# Swapping residues in a nanobody against a bacterial carrier domain

The target is a carrier domain-containing protein from Gammaproteobacteria, possibly just one domain of it.

Target sequence: MPESLIRTGIENKLLEQINVTASQATRGKEPCLQSYDKDIRIADLGLDSLKLVELVFELEAEFGIDVDESMLIQVSTLGDLVELIFTAIHAEVAT

The site covers the target's N-terminal helix, a helix end and loop around Phe63, and part of the C-terminal helix.

Starting nanobody: QVQLQESGGGLVQAGGSLRLSCAASGNITRFSVMGWYRQAPGKEREFVASISSSGSTYYADSVKGRFTISRDNAKNTVYLQMNSLKPEDTAVYYCAVVIFYPGGRLTIDEYWGQGTQVTVSS

Predicted structure:
């Protein structure tokens, strides 16, 4: 299983969705992320917990996964979010 | 179905360069990631480099600064430019593609090439 390629896809889509979500929240501003870094804190992106839920909802639709609210409470960095998605993808595919 | 065909491997002196190519049949330009893995004799297959359909690139630490991955979406082809080659880079190099299908149901397809030998002599 090419896990590094799968992670690349998750990271790429995450950047796209963050920039879309941030654009909706900020009048006239361009998206704020140019590249992925696992240590970027979600709180530093201007996305509050509501926007984080919106972001995850869009990612759930894109990847066809189901992430409950208890998992979201544990997410503080982009790396945490990627790991949550990665784990959910493998749970859905592992049969 | 996607089929992958690698080319460009061979024998090269240390310090030399090679360019690997991998052409994919079928439409992979949507949400997909192409990349390269390598496997030296007696070792586990290891990640080398990846590139998304939007052009985002990632590299293993051992190749950063020496290898460059690029992608031609119109030709469904990924390239690996390998410069400053070392004997430690000797391996079978495998092209890989992961396709993420958009929509309300997750499907991830993964495809592998047959491998191409790269041998770097001292």
């Amino acid at each position: 299983m090419p896990e590094s390629l799968i992670r690349t896809g998750i990271e790429n889509k995450l950047l796209e969705q963050i920039n879309v979500t941030a654009s909706q929240a900020t009048r006239g501003k361009e998206p704020c992320l140019q590249s992925y870094d696992k240590d970027i804190r979600i709180a530093d992106l201007g996305l509050d917990s509501l926007k984080l839920v919106e972001l995850v909802f869009e990612l759930e639709a894109e990847f066809g996964i189901d992430v409950d609210e208890s998992m979201l409470i544990q997410v503080s960095t982009l790396g945490d979010l990627v790991e949550l998605i990665f784990t959910a993808i493998h749970a859905e595919v592992a049969t | 179905q996607v089929q992958l065909q690698e080319s460009g491997g061979g024998l090269v002196q240390a310090g030399g360069s090679l360019r690997l190519s991998c052409a994919a049949s079928g439409n992979i330009t949507r949400f997909s990631v192409m990349g390269w893995y390598r496997q030296a004799p007696g070792k586990e297959r290891e990640f080398v480099a990846s590139i998304s359909s939007s052009g985002s690139t990632y590299y293993a630490d051992s190749v950063k600064g020496r290898f460059t991955i690029s992608r031609d979406n119109a030709k469904n082809t990924v390239y690996l430019q390998m410069n400053s080659l070392k004997p430690e880079d000797t391996a079978v190099y495998y092209c890989a593609v992961v396709i993420f299908y958009p929509g309300g149901r997750l499907t991830i397809d993964e495809y592998w090439g047959q491998g191409t030998q790269v041998t770097v002599s001292s």

Numbering is sequential along each chain, not by an antibody scheme. All structures and outcomes here come from comparing computed models, not from measurements. Each mutant is built on the incumbent, the best design so far, and every swap is in the binder.

## 1. Positions 52, 101 and 106

This mutant changes serine 52 to lysine, tyrosine 101 to glutamate and leucine 106 to valine. On the target, Ser52 hydrogen-bonds to Asn12, Tyr101 grazes Glu62, and Leu106 rests against Gly64 and Ile89.

In the model, the trio leaves the nanobody much worse at binding. No reliable pose emerges. Glu101 might repel the target's Glu62, but no swap is isolated.

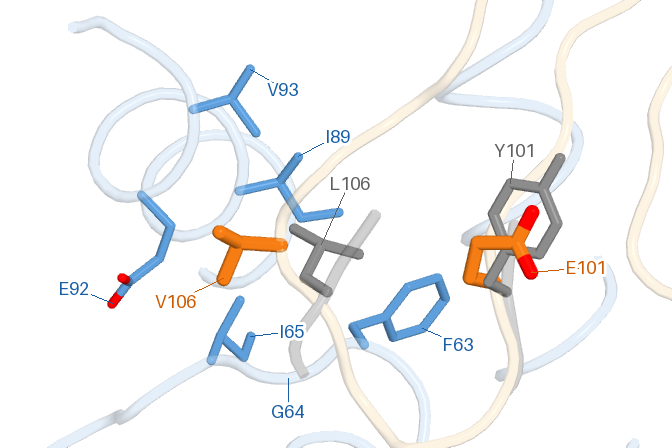
Leucine 106 to valine and tyrosine 101 to glutamate, overlaid on the earlier pose near target Gly64 and Ile89, with old side chains gray, new ones orange and target residues blue. In every panel, a dashed line is a polar contact in that particular model; the discussion ignores those that don't recur across predictions.

## 2. Position 100

In CDR3, phenylalanine 100 goes to leucine. The ring sits against the target's Ile6, Gly9 and Phe63.

Predicted affinity drops steeply, and the model cannot settle on a complex. Leucine is still hydrophobic, but probably cannot cover this patch as a broad, flat ring does.

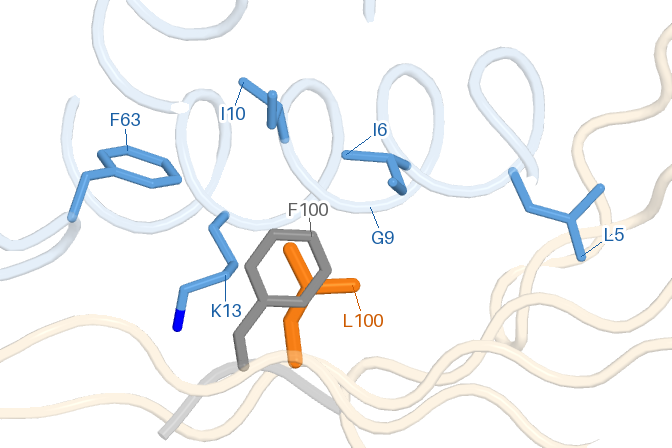
Phenylalanine 100 to leucine, by target Ile6, Gly9 and Phe63.

## 3. Positions 106 and 108

Here leucine 106 goes to valine and isoleucine 108 to leucine. Both CDR3 residues touch the target's Ile89, and Leu106 also meets Gly64.

Under this pair, modelled binding is better, making it the incumbent. Val106 has no consistent partner, while Leu108 reaches the target's Ile6 and the binder's Pro102 gains contact with target Glu62. The loop may sit more comfortably, though either swap could be responsible.

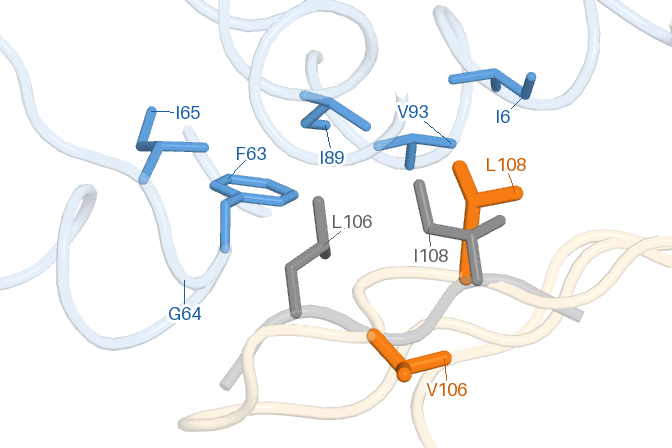
Leucine 106 to valine and isoleucine 108 to leucine, near target Ile6, Gly64 and Ile89.

## 4. Positions 31 and 100

The swaps are phenylalanine 31 to leucine and phenylalanine 100 to tyrosine. Both rings contact the target's Gly9 and Phe63, with Phe31 also on Lys13 and Phe100 on Ile6.

With both present, predicted binding is greatly diminished, and no convincing pose remains. Burying tyrosine's hydroxyl could be costly, but so could losing the other ring.

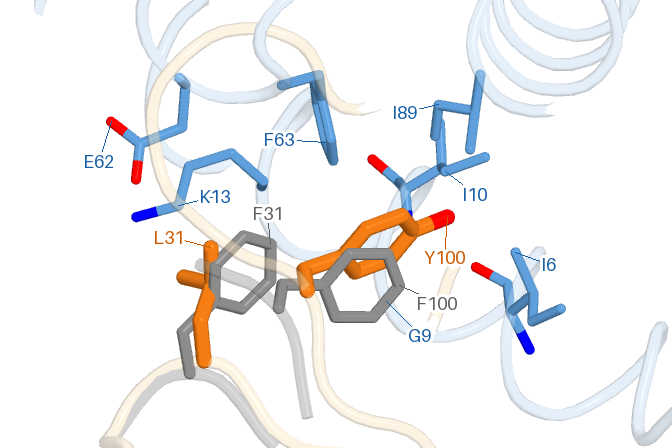
Phenylalanine 100 to tyrosine and phenylalanine 31 to leucine, overlaid on the earlier pose near target Gly9 and Phe63.

## 5. Position 50

In CDR2, serine 50 goes to leucine. The serine touches the target's Leu5 and hydrogen-bonds to Thr8.

Given this swap, the nanobody is expected to bind far worse. The model finds no dependable placement. Leucine cannot make that hydrogen bond and is probably too bulky.

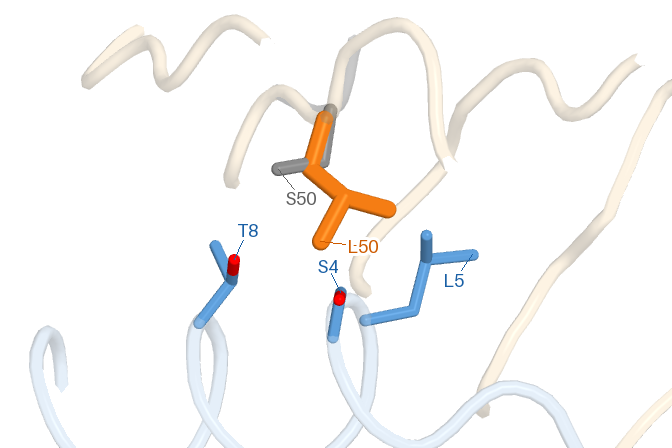
Serine 50 to leucine, overlaid on the earlier pose by target Leu5 and Thr8.

## 6. Position 31

Now phenylalanine 31 to leucine comes alone. This CDR1 ring lies against the target's Gly9, Lys13 and Phe63.

Swapped into the incumbent, it impairs predicted binding. Leu31 leaves those partners for the target's Glu62. Glycine has no side chain, so Gly9 probably offers a flat spot better suited to a ring.

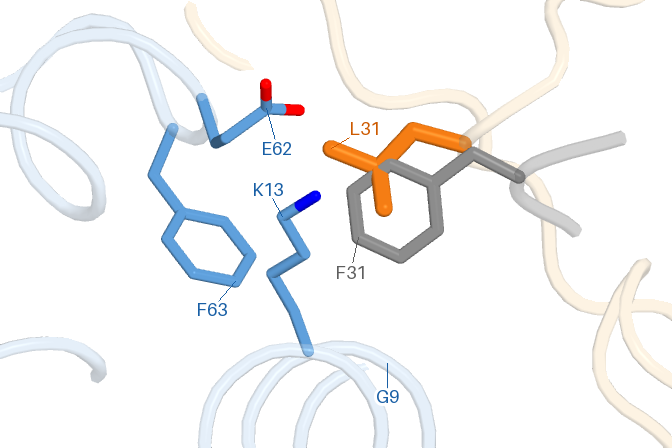
Phenylalanine 31 to leucine, with target Gly9, Lys13, Glu62 and Phe63.

## 7. Positions 34 and 98

This mutant takes methionine 34 to phenylalanine and valine 98 to asparagine. Met34 only brushes the target's Leu5, while Val98 nestles among Pro2, Leu5 and Ile6.

The pair leaves modelled binding far weaker, without a trustworthy pose. A polar amide among hydrophobic partners is a plausible cause, though Phe34 could also disturb the nanobody's core.

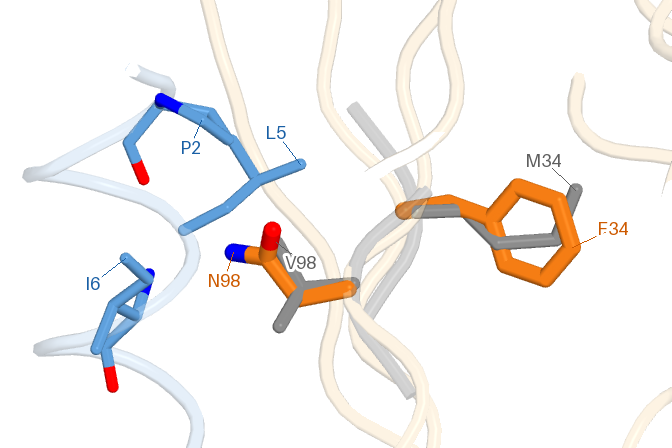
Valine 98 to asparagine and methionine 34 to phenylalanine, overlaid on the earlier pose by target Pro2, Leu5 and Ile6.

## 8. Positions 58, 107 and 110

The swaps are tyrosine 58 to asparagine, threonine 107 to arginine and glutamate 110 to aspartate. The old residues touch the target's Thr8, Ile89 and Pro2, respectively.

Predicted affinity rises, and all three carry forward. Asn58 hydrogen-bonds to the target's Thr8 and Glu11, Asp110 stays on Pro2, and Arg107 has no lasting contact. The binder's Phe31 loses target Phe63. The new hydrogen bonds may explain the gain, but Asn58 is never tested alone.

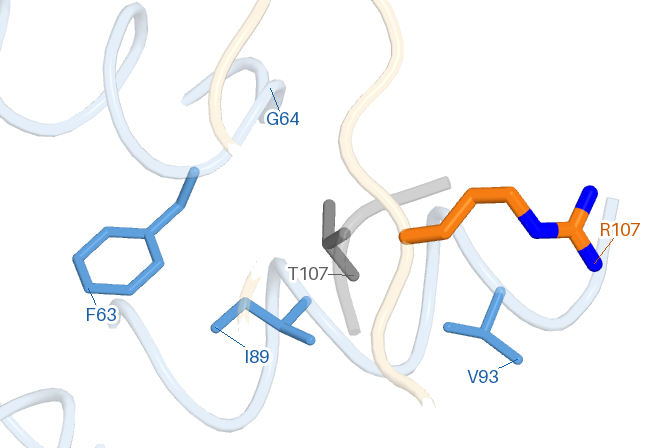
Threonine 107 to arginine, near target Gly64, Ile89 and Val93.

## 9. Positions 33 and 110

Here valine 33 goes to isoleucine and aspartate 110 to glutamate. Val33 meets the target's Leu5 and Thr8, and Asp110 meets Pro2.

Under these swaps, computed binding is much worse. Ile33 adds the target's Gly9, Glu110 adds Met1, and the binder's Arg105 forms a salt bridge with target Glu92. However, the binder's Ser50 loses target Thr8, and Ser52 stops packing against target Asn12. The larger isoleucine may push the helix away from CDR2.

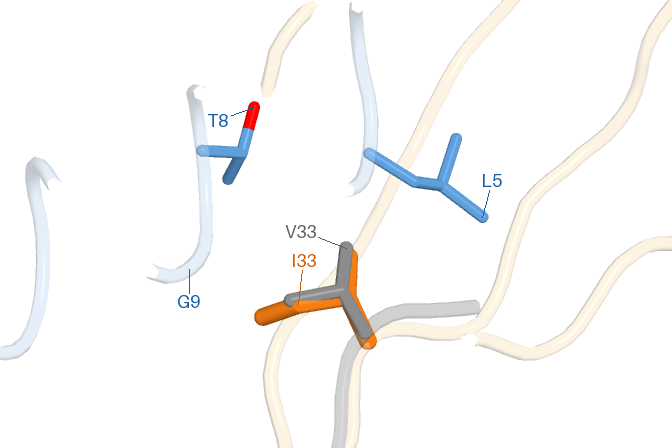
Valine 33 to isoleucine, by target Leu5, Thr8 and Gly9.

## 10. Position 102

In CDR3, proline 102 goes to asparagine. The proline now only skims the target's Glu62.

With asparagine present, predicted binding is enhanced, and this mutant takes over. Asn102 only lightly touches the target's Ala61 and Glu62, so contacts explain little. Removing proline's backbone constraint may help the loop settle.

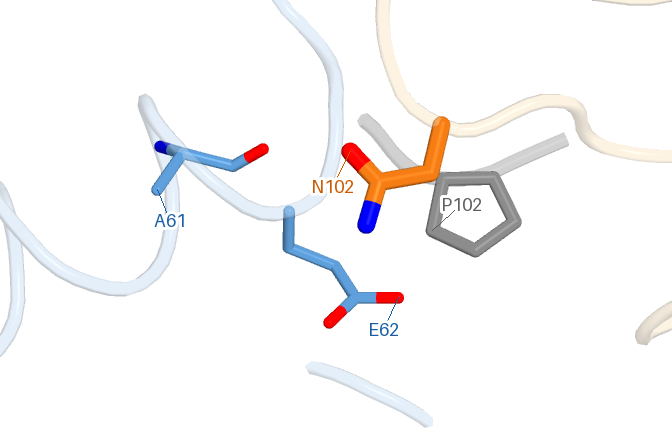
Proline 102 to asparagine, beside target Ala61 and Glu62.

## 11. Position 31

The swap is phenylalanine 31 to leucine, in the updated incumbent. The ring now covers the target's Gly9, Asn12 and Lys13.

Given leucine, this nanobody is expected to bind much worse. Leu31 again shifts to the target's Glu62. The binder's Val106 gains target Gly64, but Ser56 loses target Asn12, suggesting the ring helps seat the helix.

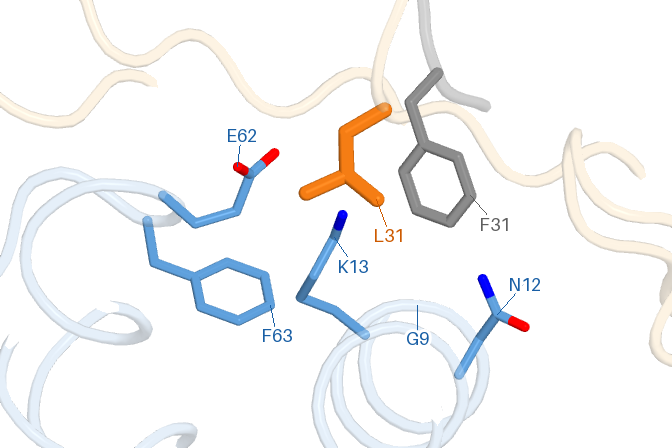
Phenylalanine 31 to leucine, with target Gly9, Asn12, Lys13 and Glu62.

## 12. Position 35

This mutant changes glycine 35 to lysine. The glycine makes glancing contact with the target's Leu5.

The swap severely impairs predicted binding, and the pose becomes uncertain. A long, charged side chain probably takes the space that the target's Leu5 needs.

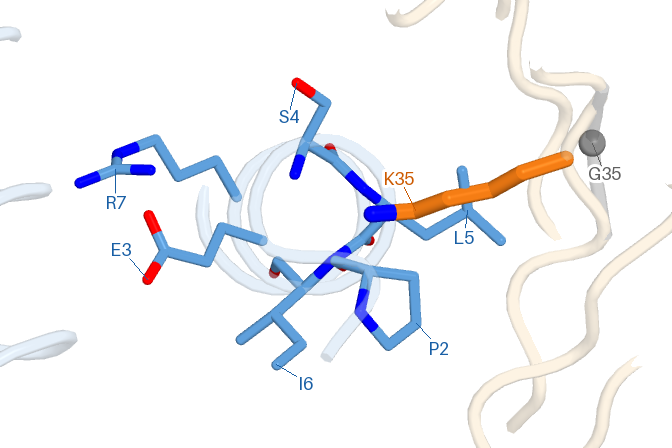
Glycine 35 to lysine, overlaid on the earlier pose near target Ser4, Leu5 and Ile6.

## 13. Position 52

In CDR2, serine 52 goes to glycine. The serine touches and hydrogen-bonds to the target's Asn12.

In the model, binding is about the same, so the incumbent stays. Gly52 just grazes the target's Thr8 and Asn12, while the binder's Arg105 gains a hydrogen bond to target Thr95. The serine's bond seems dispensable, or its loss is offset.

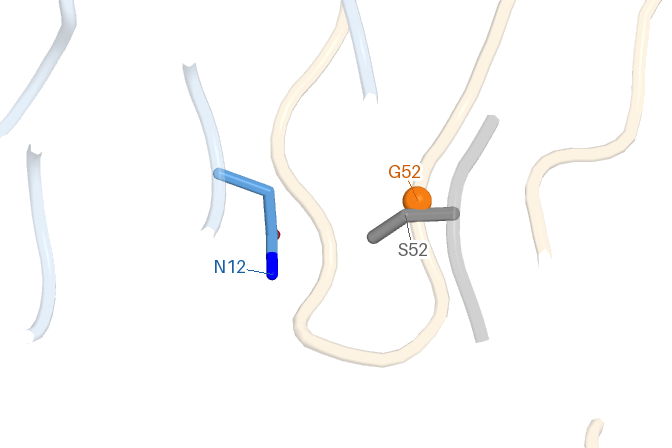
Serine 52 to glycine, beside target Asn12.

## 14. Position 31

Next is phenylalanine 31 to arginine, at the ring covering the target's Gly9, Asn12 and Lys13.

Predicted affinity falls sharply. Arg31 makes a salt bridge with the target's Glu62 but abandons the helix. As with leucine, the new contact apparently cannot replace the ring's packing.

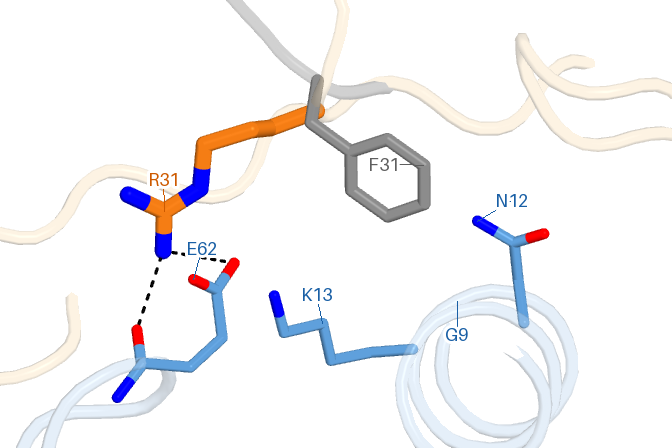
Phenylalanine 31 to arginine, with target Gly9, Lys13 and Glu62.

## 15. Position 54

In CDR2, serine 54 goes to glycine. The serine hydrogen-bonds to the target's Asn12 and Glu16.

Under this swap, modelled binding is better, and Gly54 is kept. It bonds to the target's Asn12 through its backbone, while the binder's Tyr37 and Ser56 lose hydrogen bonds to target Ser4 and Asn12, respectively. Contacts don't explain the gain, but glycine may ease the loop's turn.

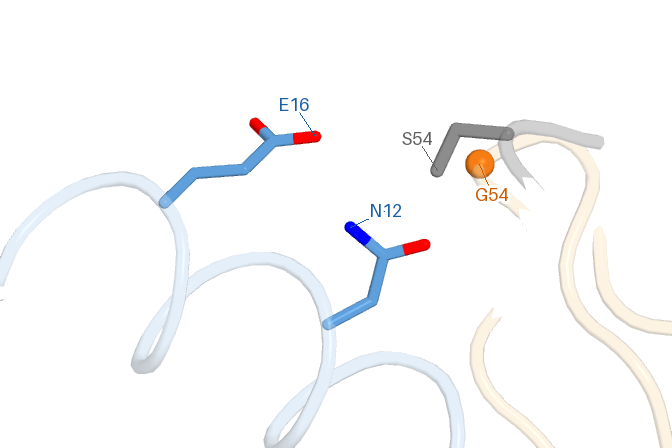
Serine 54 to glycine, near target Asn12 and Glu16.

## 16. Position 96

At the base of CDR3, alanine 96 goes to tryptophan. The alanine hardly reaches the target's Leu5.

With tryptophan present, predicted binding is heavily diminished, and no credible complex forms. As at position 35, the small residue probably leaves room for the target's Leu5.

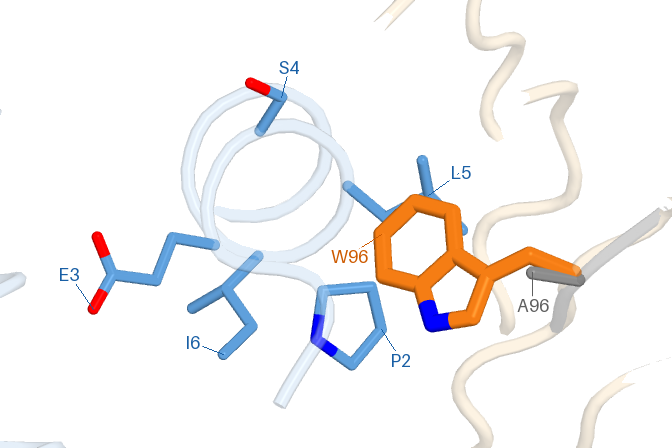
Alanine 96 to tryptophan, overlaid on the earlier pose near target Pro2 and Leu5.

## 17. Positions 56, 104 and 106

The swaps are serine 56 to arginine, glycine 104 to proline and valine 106 to isoleucine. On the target, Ser56 touches Asn12 and Gly104 brushes Gly64. Val106 now makes a backbone hydrogen bond with Gly64 and contacts Ile65, Ile89 and Glu92.

Given all three, the nanobody is expected to bind worse. Arg56 forms a salt bridge with the target's Glu11, Pro104 stays marginal, and Ile106 gains target Phe63 but loses Glu92. The binder's Gly54 and Asn102 lose hydrogen bonds to target Asn12 and Ala61, respectively, which may outweigh the additions.

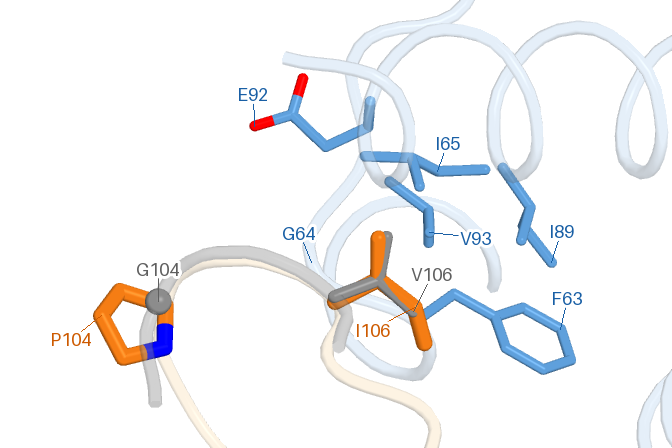
Valine 106 to isoleucine and glycine 104 to proline, near target Phe63, Gly64 and Ile65.

## 18. Positions 33, 100 and 106

This mutant takes valine 33 to phenylalanine, phenylalanine 100 to alanine and valine 106 to glycine. On the target, Val33 meets Leu5 and Thr8, Phe100 covers Ile6, Gly9 and Phe63, and Val106 lies along Gly64, Ile65, Ile89 and Glu92.

The combination badly impairs predicted binding and leaves no clear pose. Crowding at 33 and lost packing at 100 and 106 could all contribute.

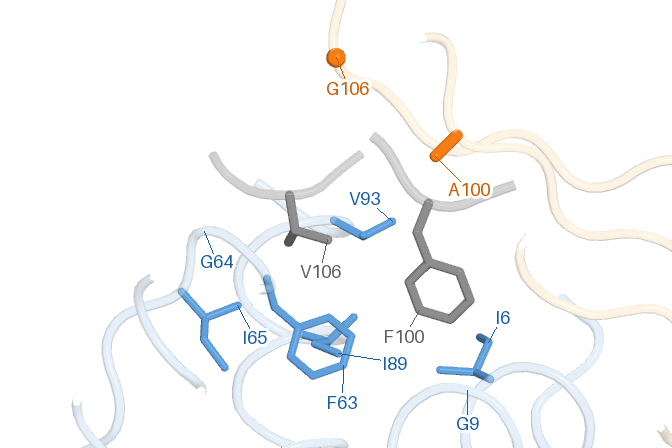
Valine 106 to glycine and phenylalanine 100 to alanine, overlaid on the earlier pose near target Ile6, Phe63 and Ile89.

## 19. Position 56

Here serine 56 to arginine comes alone. The serine rests against the target's Asn12.

In the model, it leaves the nanobody far worse at binding. Arg56 touches the target's Asn12 and Tyr36 and bridges to Glu11, and the binder's Tyr37 regains its bond to target Ser4. Yet the binder's Gly54 and Asn102 lose the same bonds as in mutant 17, so accommodating arginine probably shifts the interface. That mutant's other swaps apparently soften the damage.

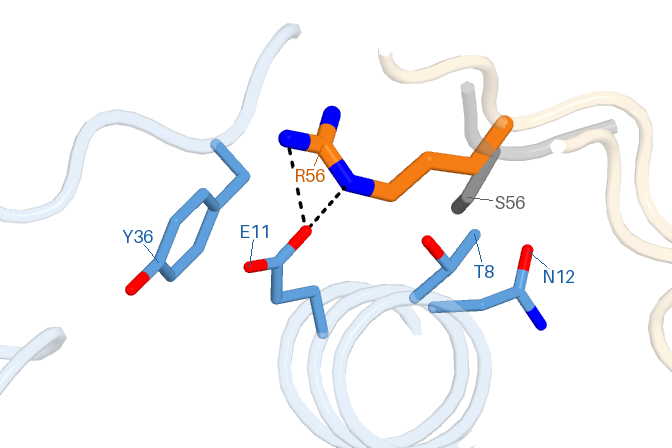
Serine 56 to arginine, with target Glu11, Asn12 and Tyr36.

## What this target wants from a binder

The best design is mutant 15, with a confidently modelled interface and far better predicted binding than the start. It carries Gly54, Asn58, Asn102, Val106, Arg107, Leu108 and Asp110.

Final sequence: QVQLQESGGGLVQAGGSLRLSCAASGNITRFSVMGWYRQAPGKEREFVASISSGGSTNYADSVKGRFTISRDNAKNTVYLQMNSLKPEDTAVYYCAVVIFYNGGRVRLDDYWGQGTQVTVSS

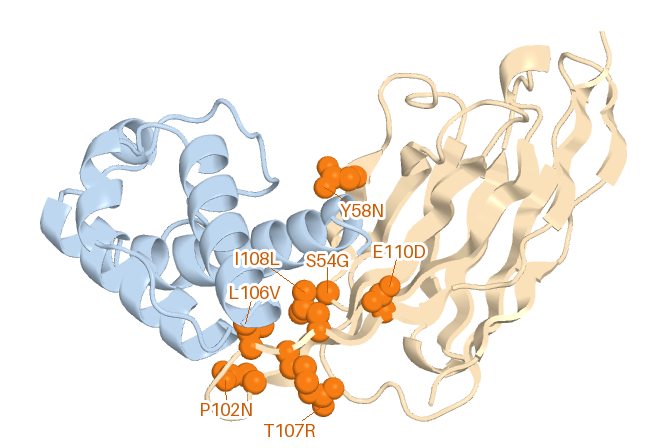
The final complex, with the target pale blue, the binder pale orange and side chains that differ from the start as orange spheres.

The predictions favor phenylalanine at binder positions 31 and 100, around the target's Gly9. They favor compact hydrophobics, Val33 and Val98, against the target's Leu5, with small residues at 35 and 96 leaving room. The binder's Tyr37, Phe47 and Trp112, never swapped, also cradle the target's N-terminal end.

In CDR2, small or polar residues suit the target's Thr8, Glu11 and Asn12: Ser50, serine or glycine at 52, Gly54, Ser56 and Asn58. In the final CDR3, Asn102 hydrogen-bonds to the backbone of target Ala61 and Glu62, Arg105 pairs with target Glu92, and the aliphatic Val106 and Leu108 cover target Ile89.

The models argue against adding bulk near the target's Leu5 and Thr8, giving up either phenylalanine, or placing arginine at 31 or 56, where a new salt bridge comes at the expense of existing contacts.